A minibinder against an archaeal TlpA family protein disulfide reductase

The target was a TlpA family protein disulfide reductase from Archaea, possibly a single domain of it. All structures and binding outcomes described here were computed, and none came from an experiment.

Target sequence: MNIGRREFLKSLAFVGAIATMGFSGCVSTQEHTPDPTPTITQKPTPVATPTPVSSTPMHTPNTKPRSTQTLLLAPDFNLTDAISGDNIKLSDYRGKVVLLDFFSTECGACITSIHDDLLPLHEQYGKRMKFLSIHIREPEVTVNYLDFFAKEWDIKWPILIGSNSQIQQIYNVKVVPTIYIIDDTGVIRYLHLGSSHTQTPGFDVLKVVIDSLLV

Starting design: DIEEVEKELEELYEELKKTDNPFAVFAKLFAVIRFLFIEGNEEGLKAAKEKLQKLKKEFKKRQ

Folding the sequences together gives this model.
């Protein structure tokens, strides 16, 4: 698709607005419909979705996992790594801690998170756990573009092509960056939602979580 | 067309020198680069890659 120069400039403004908004992504689209929800298209999805409750566990002050609590299994996926061309399934990483980084390339907070948090974490933990960045948004990206992005930021872990999949909807990702940390049994143990500014999860916070899971 | 790309790249370089948020400027640069990849503009890509390296050097000076 060819984008004209004027439409390209409008696209830049739109990307900048998204990167700085960091609006709350915790809101369920069905239960939170403020009068005149701007452009949300409420599709008639099966209301009897058996697991909508699992999207709210971060709200409890008793966030320590207990053996009797509902486990939030990370949804499986099968996505292509833009760098290697291999298909990567989350379920193939049982037995390993996995960090998922949902990002876009035109997102300043995403680049901050990669540069300040994920690169040093990968240097320290990359042989003991799996890091996966999942590219979402930004239609019409190519493998060559994602490879270029990875090289410019020294990303040495897979970049999965998520922009043409349902992965964003399946993980209910409404903001970037969004980071999941998944334990060796496939259970979600940590979720970070991006902020409206350059705020990132923080190396120290992620390190504490990772250390608790790698025992 | 290359002249328009170079003008935008120079504006981003000047913005980087003033900003409190250098990664936001890098994000804008990657928007330009993504467009150039879609367009298949090899000359523009060469210019953008050179400017990216200059911007990264300027960023390191400010740390």
């Amino acid at each position: 698709m060819n984008i004209g120069r004027r439409e390209f400039l409008k696209s830049l403004a739109f990307v900048g607005a998204i990167a700085t908004m960091g609006f709350s992504g915790c809101v369920s689209t069905q239960e939170h419909t403020p009068d005149p929800t701007p452009t949300i298209t409420q599709k008639p999805t099966p209301v009897a979705t058996p697991t909508p409750v699992s999207s709210t566990p971060m709200h409890t002050p008793n966030t320590k996992p207990r053996s009797t609590q509902t486990l939030l299994l990370a949804p499986d996926f099968n996505l292509t790594d833009a760098i290697s061309g291999d298909n990567i399934k989350l379920s193939d990483y049982r037995g390993k801690v996995v960090l998922l980084d949902f990002f876009s390339t035109e997102c300043g907070a995403c680049i901050t998170s990669i540069h300040d948090d994920l690169l040093p974490l990968h240097e320290q933990y990359g042989k003991r756990m799996k890091f996966l960045s999942i590219h979402i948004r930004e239609p019409e990206v190519t493998v060559n573009y994602l490879d270029f992005f990875a090289k410019e930021w020294d990303i040495k872990w897979p970049i999965l092509i998520g922009s043409n999949s349902q992965i964003q909807q399946i993980y209910n990702v409404k903001v970037v960056p969004t980071i999941y940390i998944i334990d060796d049994t496939g259970v979600i143990r940590y979720l970070h939602l991006g902020s409206s500014h350059t705020q990132t999860p923080g190396f120290d916070v992620l390190k504490v979580v990772i250390d608790s899971l790698l025992v | 067309d290359i002249e328009e790309v170079e003008k935008e790249l120079e504006e981003l370089y000047e913005e980087l020198k003033k900003t409190d948020n250098p990664f936001a400027v890098f994000a804008k640069l990657f928007a330009v680069i993504r467009f150039l990849f879609i367009e298949g503009n090899e000359e523009g890509l060469k210019a953008a890659k050179e400017k990216l390296q200059k911007l990264k050097k300027e960023f390191k000076k400010r740390q």

The 63-residue binder had three helices, and helix 2 supplied most of the interface. Its F23, F26, F30, I33 and F37 lay across a largely aromatic target surface that included H115, Y145, F148, F149 and W153, while its R34 formed a salt bridge with target E106. From helix 3, K49 and L52 rested on target F148, Q53 and K56 made polar contacts with target E152, and F59 met target H115. Near the target's N-terminus, binder V32 and F35 touched F8, and binder E4 paired with R5. Each mutant was made from, and compared with, the best design so far, here called the working design.

1. The E6->K, E39->P mutant was predicted to bind far less avidly than the working design. Neither glutamate had touched the target steadily, yet the mutant could not be placed reliably. Proline may have disturbed helix 2, or the loss of negative charge may have mattered, but the mutations were not separated.

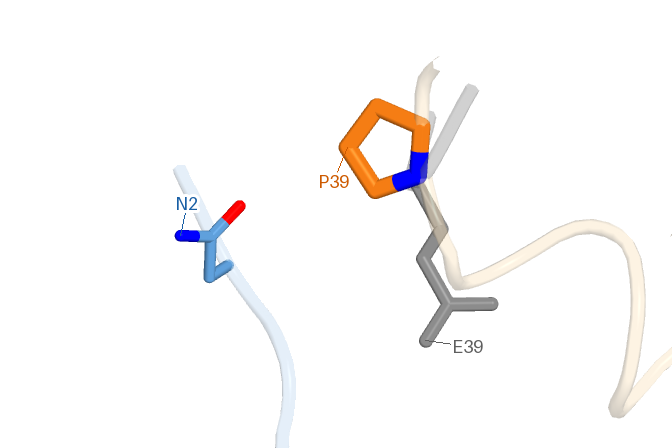
E39->P overlaid on the earlier pose beside target N2, with the old side chain gray, the new one orange and target residues blue. Throughout, dashed lines are the polar contacts of just the one model drawn; some don't hold up in repeat predictions, and the text doesn't count them.

2. Relative to the working design, F59->Y made the modelled interaction much weaker. The phenylalanine had packed against target H115, whereas the tyrosine only grazed it. The binder shifted, and its F23 lost contact with target G108. Even an added hydroxyl seemed enough to upset the fit at this site.

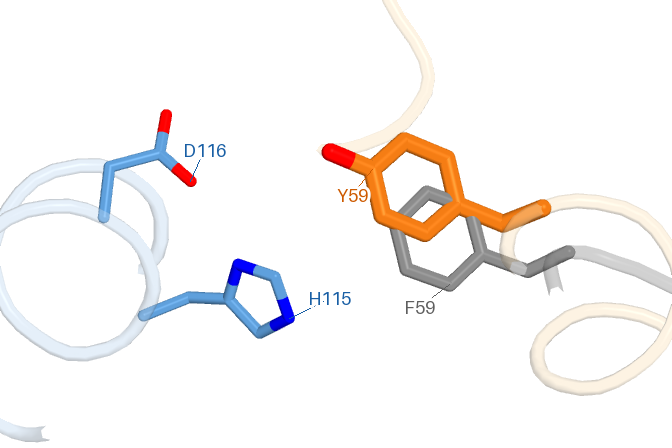
F59->Y with target H115 and D116.

3. Helix 1 received E8->L, and the computed outcome was a decline in binding. The glutamate had brushed target R5, F8 and L9. Leucine settled against target L12, but binder E4 no longer packed on target R5. The new hydrophobic contact apparently did not repay that loss and the removal of an acid near the arginine.

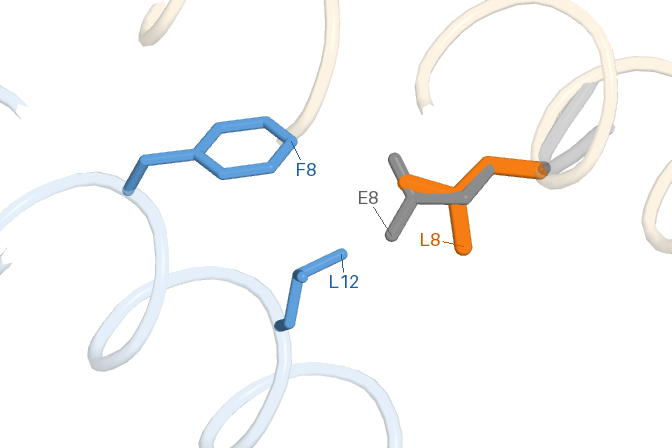
E8->L with target F8 and L12, the old binder overlaid on the new pose.

4. I33->L was expected to improve binding, and the mutant became the working design. Isoleucine had touched target Y145 and F148, while leucine touched only F148, so added contact did not explain the gain. Leucine, which lacks a branch at the beta carbon, generally suits a helix better and may have steadied helix 2.

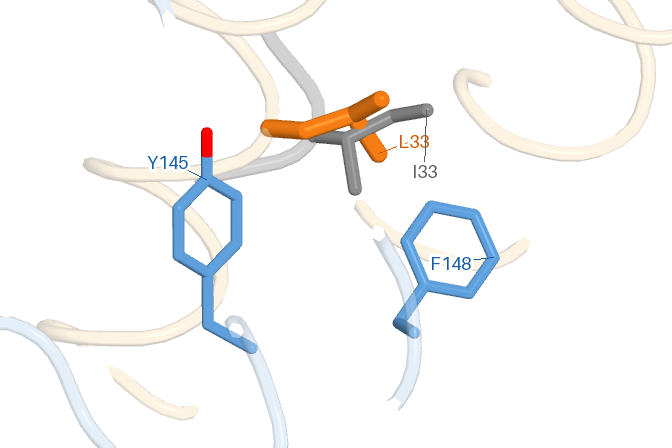
I33->L with target Y145 and F148.

5. The predicted consequence of E4->D with F59->K was greatly weakened binding. In the working design E4 lay against target R6 and F59 against target H115, but the mutant had no dependable placement. Lysine replaced a flat ring with a flexible, charged chain, plausibly a poor partner for the histidine, although this mutant alone could not assign the blame.

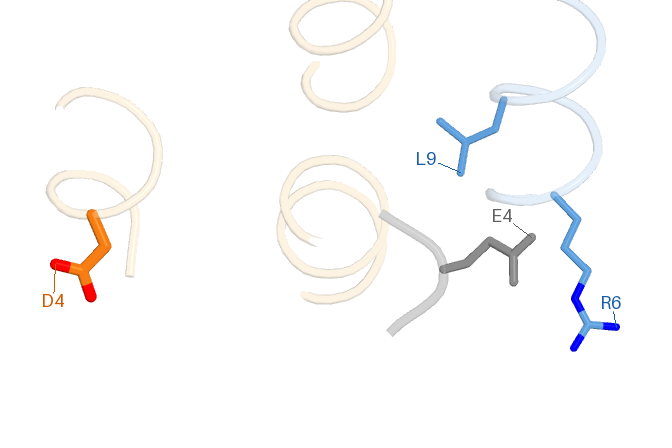
E4->D overlaid on the earlier pose, with target R6 and L9.

6. F26->Y with F30->W seemed, by computation, to hurt binding badly. F26 had leaned on target W153. F30 had nestled among target Y145, F148, F149, E152 and W153, with a backbone hydrogen bond to Y145. No credible complex emerged for the mutant, suggesting that this aromatic cluster was sensitive to the shape or polarity of at least one of the two rings.

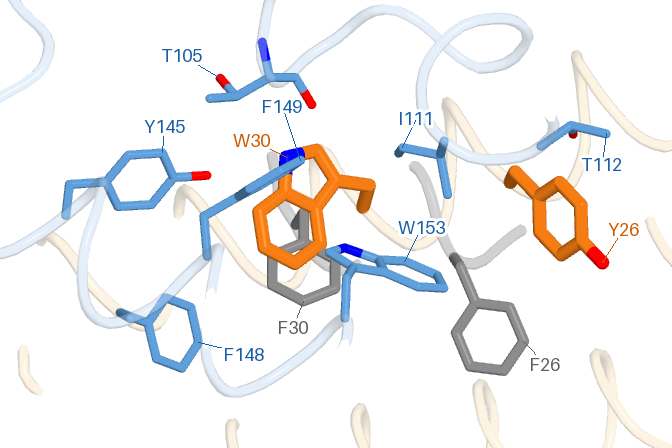
F30->W and F26->Y with target residues including Y145, F148, F149 and W153.

7. The K49->R mutant was predicted to bind far less avidly than the working design. Lysine had packed against target F148, and with arginine the binder's position became uncertain. The charge was unchanged, so the broader guanidinium group may have fitted poorly beside the ring, though the contacts offered no firm explanation.

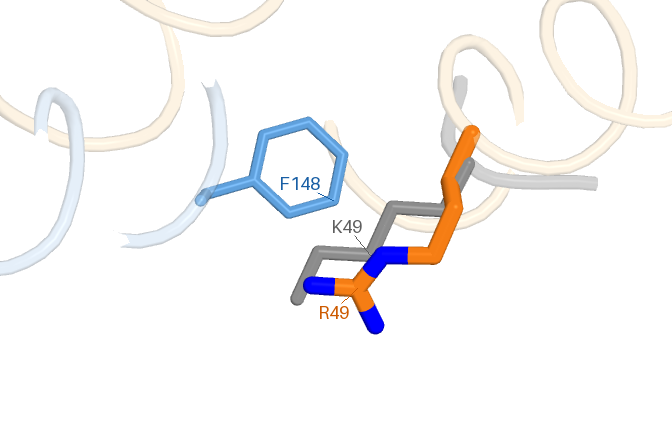
K49->R overlaid on the earlier pose, with target F148.

8. Compared with the working design, V5->F and F30->M made the modelled interaction much weaker, leaving no well-defined binding mode. V5 had only skimmed target L9, whereas F30 lay at the heart of the aromatic cluster. Methionine probably could not reproduce the ring's packing, but the bulkier residue at position 5 may also have contributed.

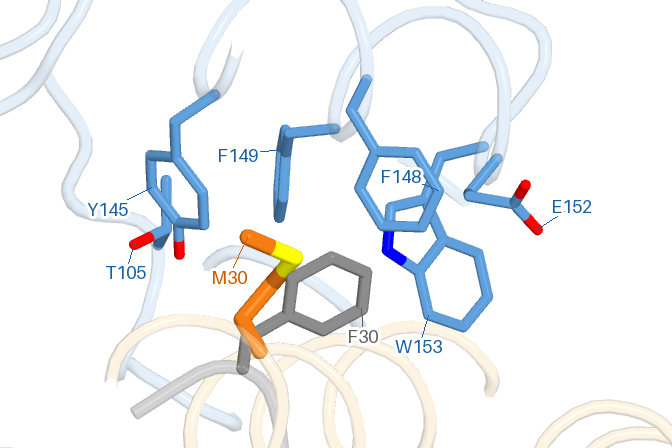
F30->M overlaid on the earlier pose, with target residues including Y145, F148, F149 and W153.

9. Helix 3 received L52->M, and the computed outcome was a steep decline. Leucine had packed against target F148 and E152, and the mutant could not be docked with certainty. Since methionine is also hydrophobic, the site appeared to depend on leucine's compact, branched shape.

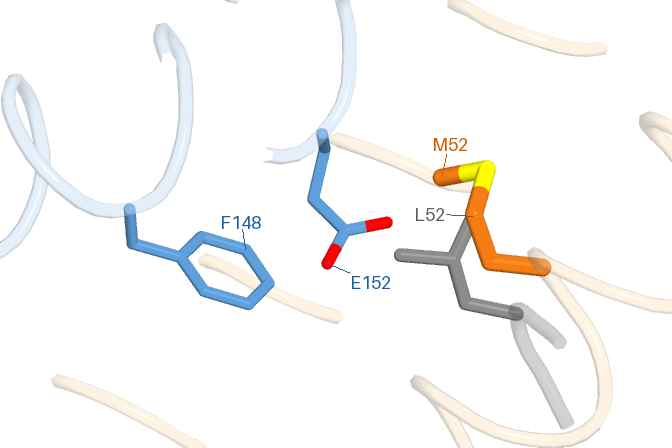
L52->M with target F148 and E152.

10. F23->N with R34->H was expected to weaken binding severely. F23 had covered target G108, I111, T112, H115 and W153. R34 had lain along target E106, E138, V141 and Y145, forming a salt bridge to E106 and a hydrogen bond to the backbone of P139. Asparagine offers little nonpolar surface, and histidine is shorter than arginine and mostly uncharged. Either could account for the absence of a reliable complex.

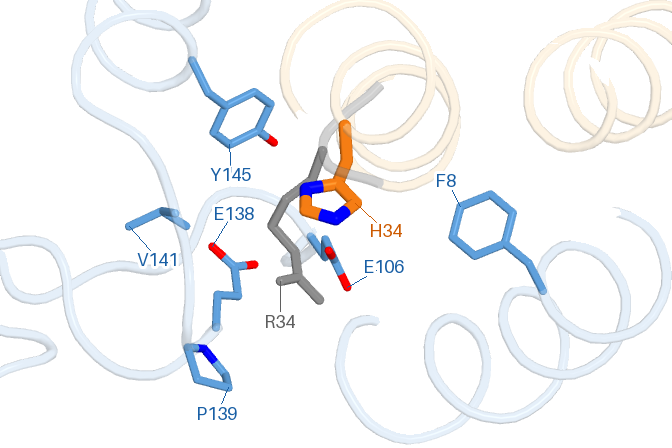
R34->H overlaid on the earlier pose, with target residues including E106, E138, P139 and Y145.

11. The predicted consequence of V5->L with L55->M was strengthened binding, and both were carried into the working design. V5 had made glancing contact with target L9, L55 had made no steady contact, and neither replacement held on to the target. Binder R34, however, gained a hydrogen bond to the backbone of target E140. The benefit was presumably indirect, perhaps through packing within the binder, and could not be credited to either mutation alone.

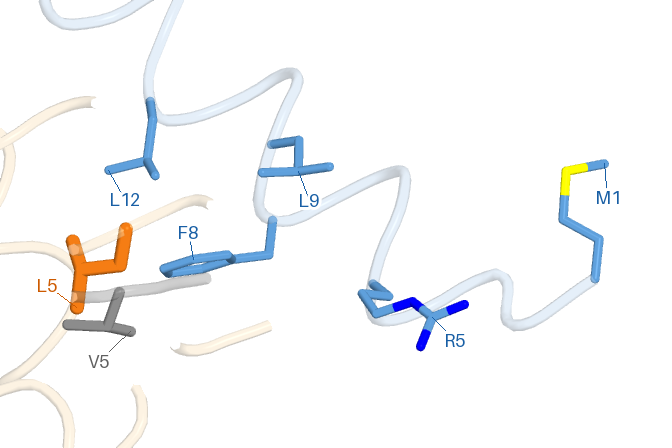
V5->L with target M1, R5, F8, L9 and L12.

12. R34->L seemed, by computation, to hurt binding greatly, and the mutant found no settled position. Leucine could supply neither the salt bridge to target E106 nor the hydrogen bond to the backbone of target E140. Together with the histidine mutant, this suggested that the acidic loops favored a long, positively charged hydrogen-bond donor.

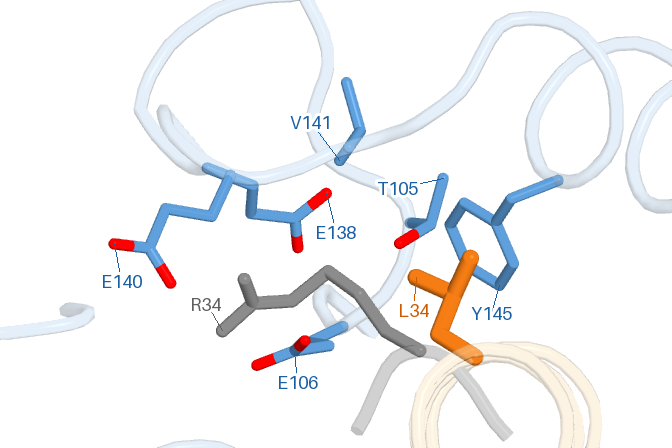
R34->L overlaid on the earlier pose, with target residues including E106, E138, E140 and Y145.

13. The F59->I mutant was predicted to bind far less avidly than the working design. Phenylalanine had rested on target H115, but isoleucine gave no trustworthy arrangement. Taken with the tyrosine and lysine mutants, this implied a preference for a flat, wholly nonpolar ring.

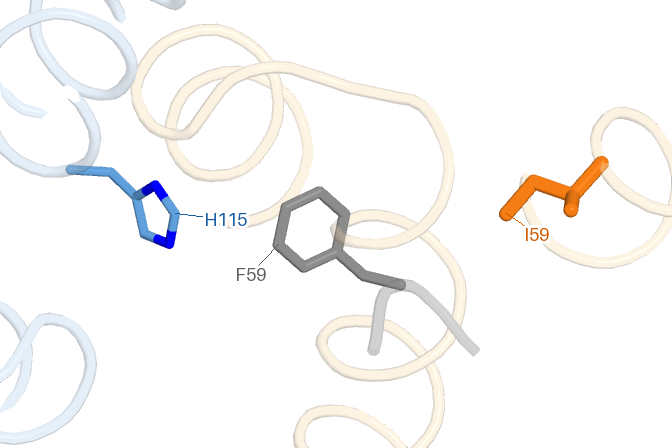
F59->I overlaid on the earlier pose, with target H115.

14. Relative to the working design, E4->V with F35->Y left the modelled interaction about as strong, and neither was kept. Position 4 had no steady target contact before or after, and tyrosine packed against target F8 as phenylalanine had. Binder R34 moved its hydrogen bond from the backbone of target E140 to that of P139 and lost touch with target V141, at no evident net cost.

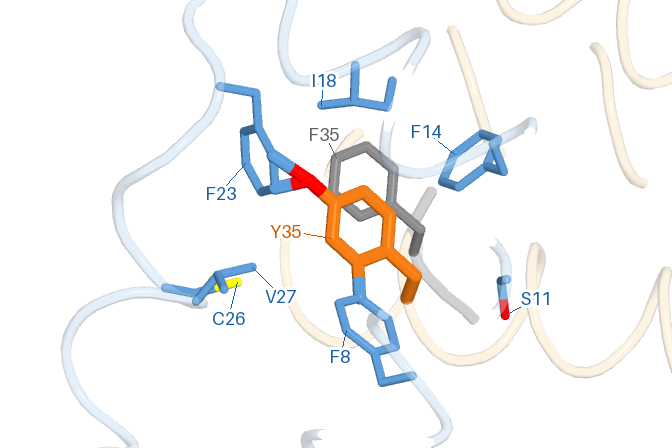
F35->Y with target residues including F8, S11, F14 and I18.

15. F35->Y was then made alone, and the computed outcome was essentially no change, so it was not retained. The ring again met target F8, suggesting that this contact had room for a hydroxyl. Binder R34 lost its hydrogen bond to target E140, which therefore seemed dispensable.

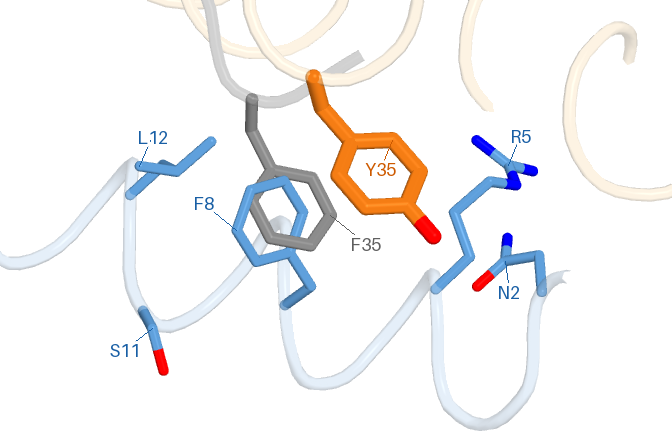
F35->Y with target N2, R5, F8, S11 and L12.

16. A31->P was expected to weaken binding sharply. Alanine had packed against target E106, and the mutant's placement was unresolved. Proline lacks the amide hydrogen that a helix needs, so it probably distorted helix 2 between F30 and R34.

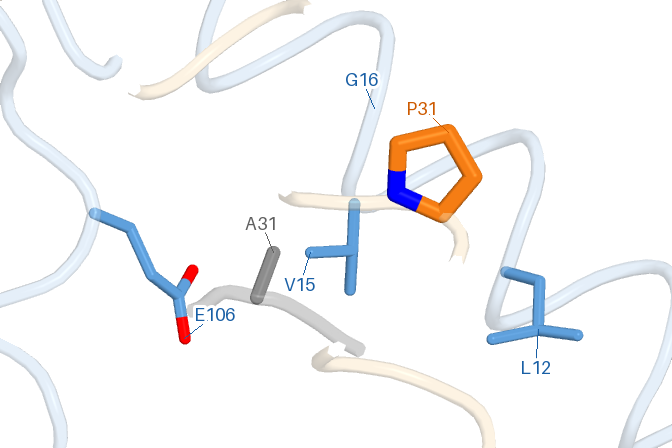
A31->P overlaid on the earlier pose, with target L12, V15, G16 and E106.

17. The predicted consequence of E4->D alone was roughly preserved binding, and the working design stood. The glutamate had no steady partner, and aspartate formed a salt bridge with target R6. Such peripheral ion pairs often yield little because they compete with water. The result also pointed to F59->K as the likelier cause of the loss in mutant 5, although the background had since changed.

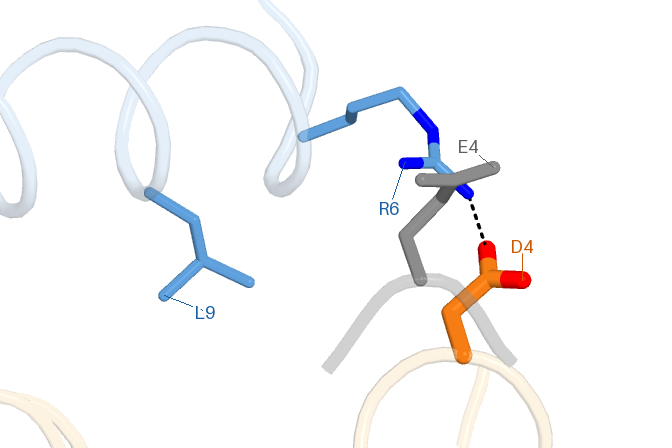
E4->D with target R6 and L9.

The best design overall was mutant 11, which carried V5->L, I33->L and L55->M. It was predicted to bind far better than the starting design, and its interface was modelled with confidence.

Final design: DIEELEKELEELYEELKKTDNPFAVFAKLFAVLRFLFIEGNEEGLKAAKEKLQKMKKEFKKRQ

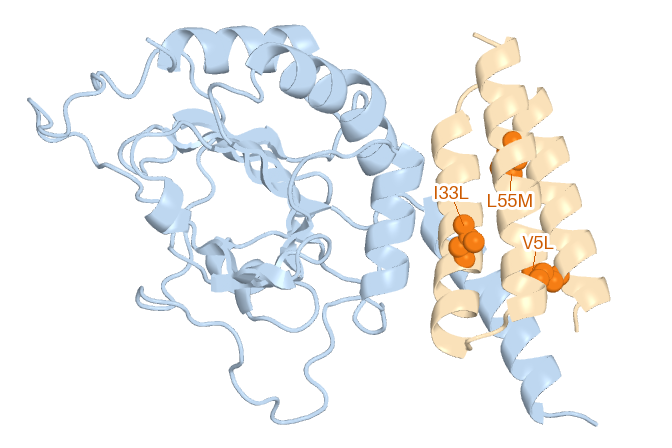
The final complex, with the target pale blue, the binder pale orange and the side chains that differ from the start as orange spheres.

The predictions favored a binder that presented nonpolar rings to the target's aromatic surface and an arginine to its acidic loops. Binder F23, F26 and F30 covered the region around target W153, although they were mutated only in pairs and their separate contributions remained uncertain. Binder F37 lay on target Y145 and F148, and binder Q53 and K56 engaged target E152, but these three went untested. The clearest preferences in the binder were phenylalanine at 59 against target H115, arginine at 34 against target E106, and lysine at 49 with leucine at both 33 and 52 around target F148.

Away from that core, the predictions favored L5 with M55, tolerated tyrosine at 35, and were largely indifferent to the residues tried at 4. They argued against proline in helix 2, leucine in place of E8, and even conservative substitutions at 49, 52 and 59. The predicted gains came from subtle changes around an intact interface, while a new hydrophobic contact or salt bridge at its edge brought none.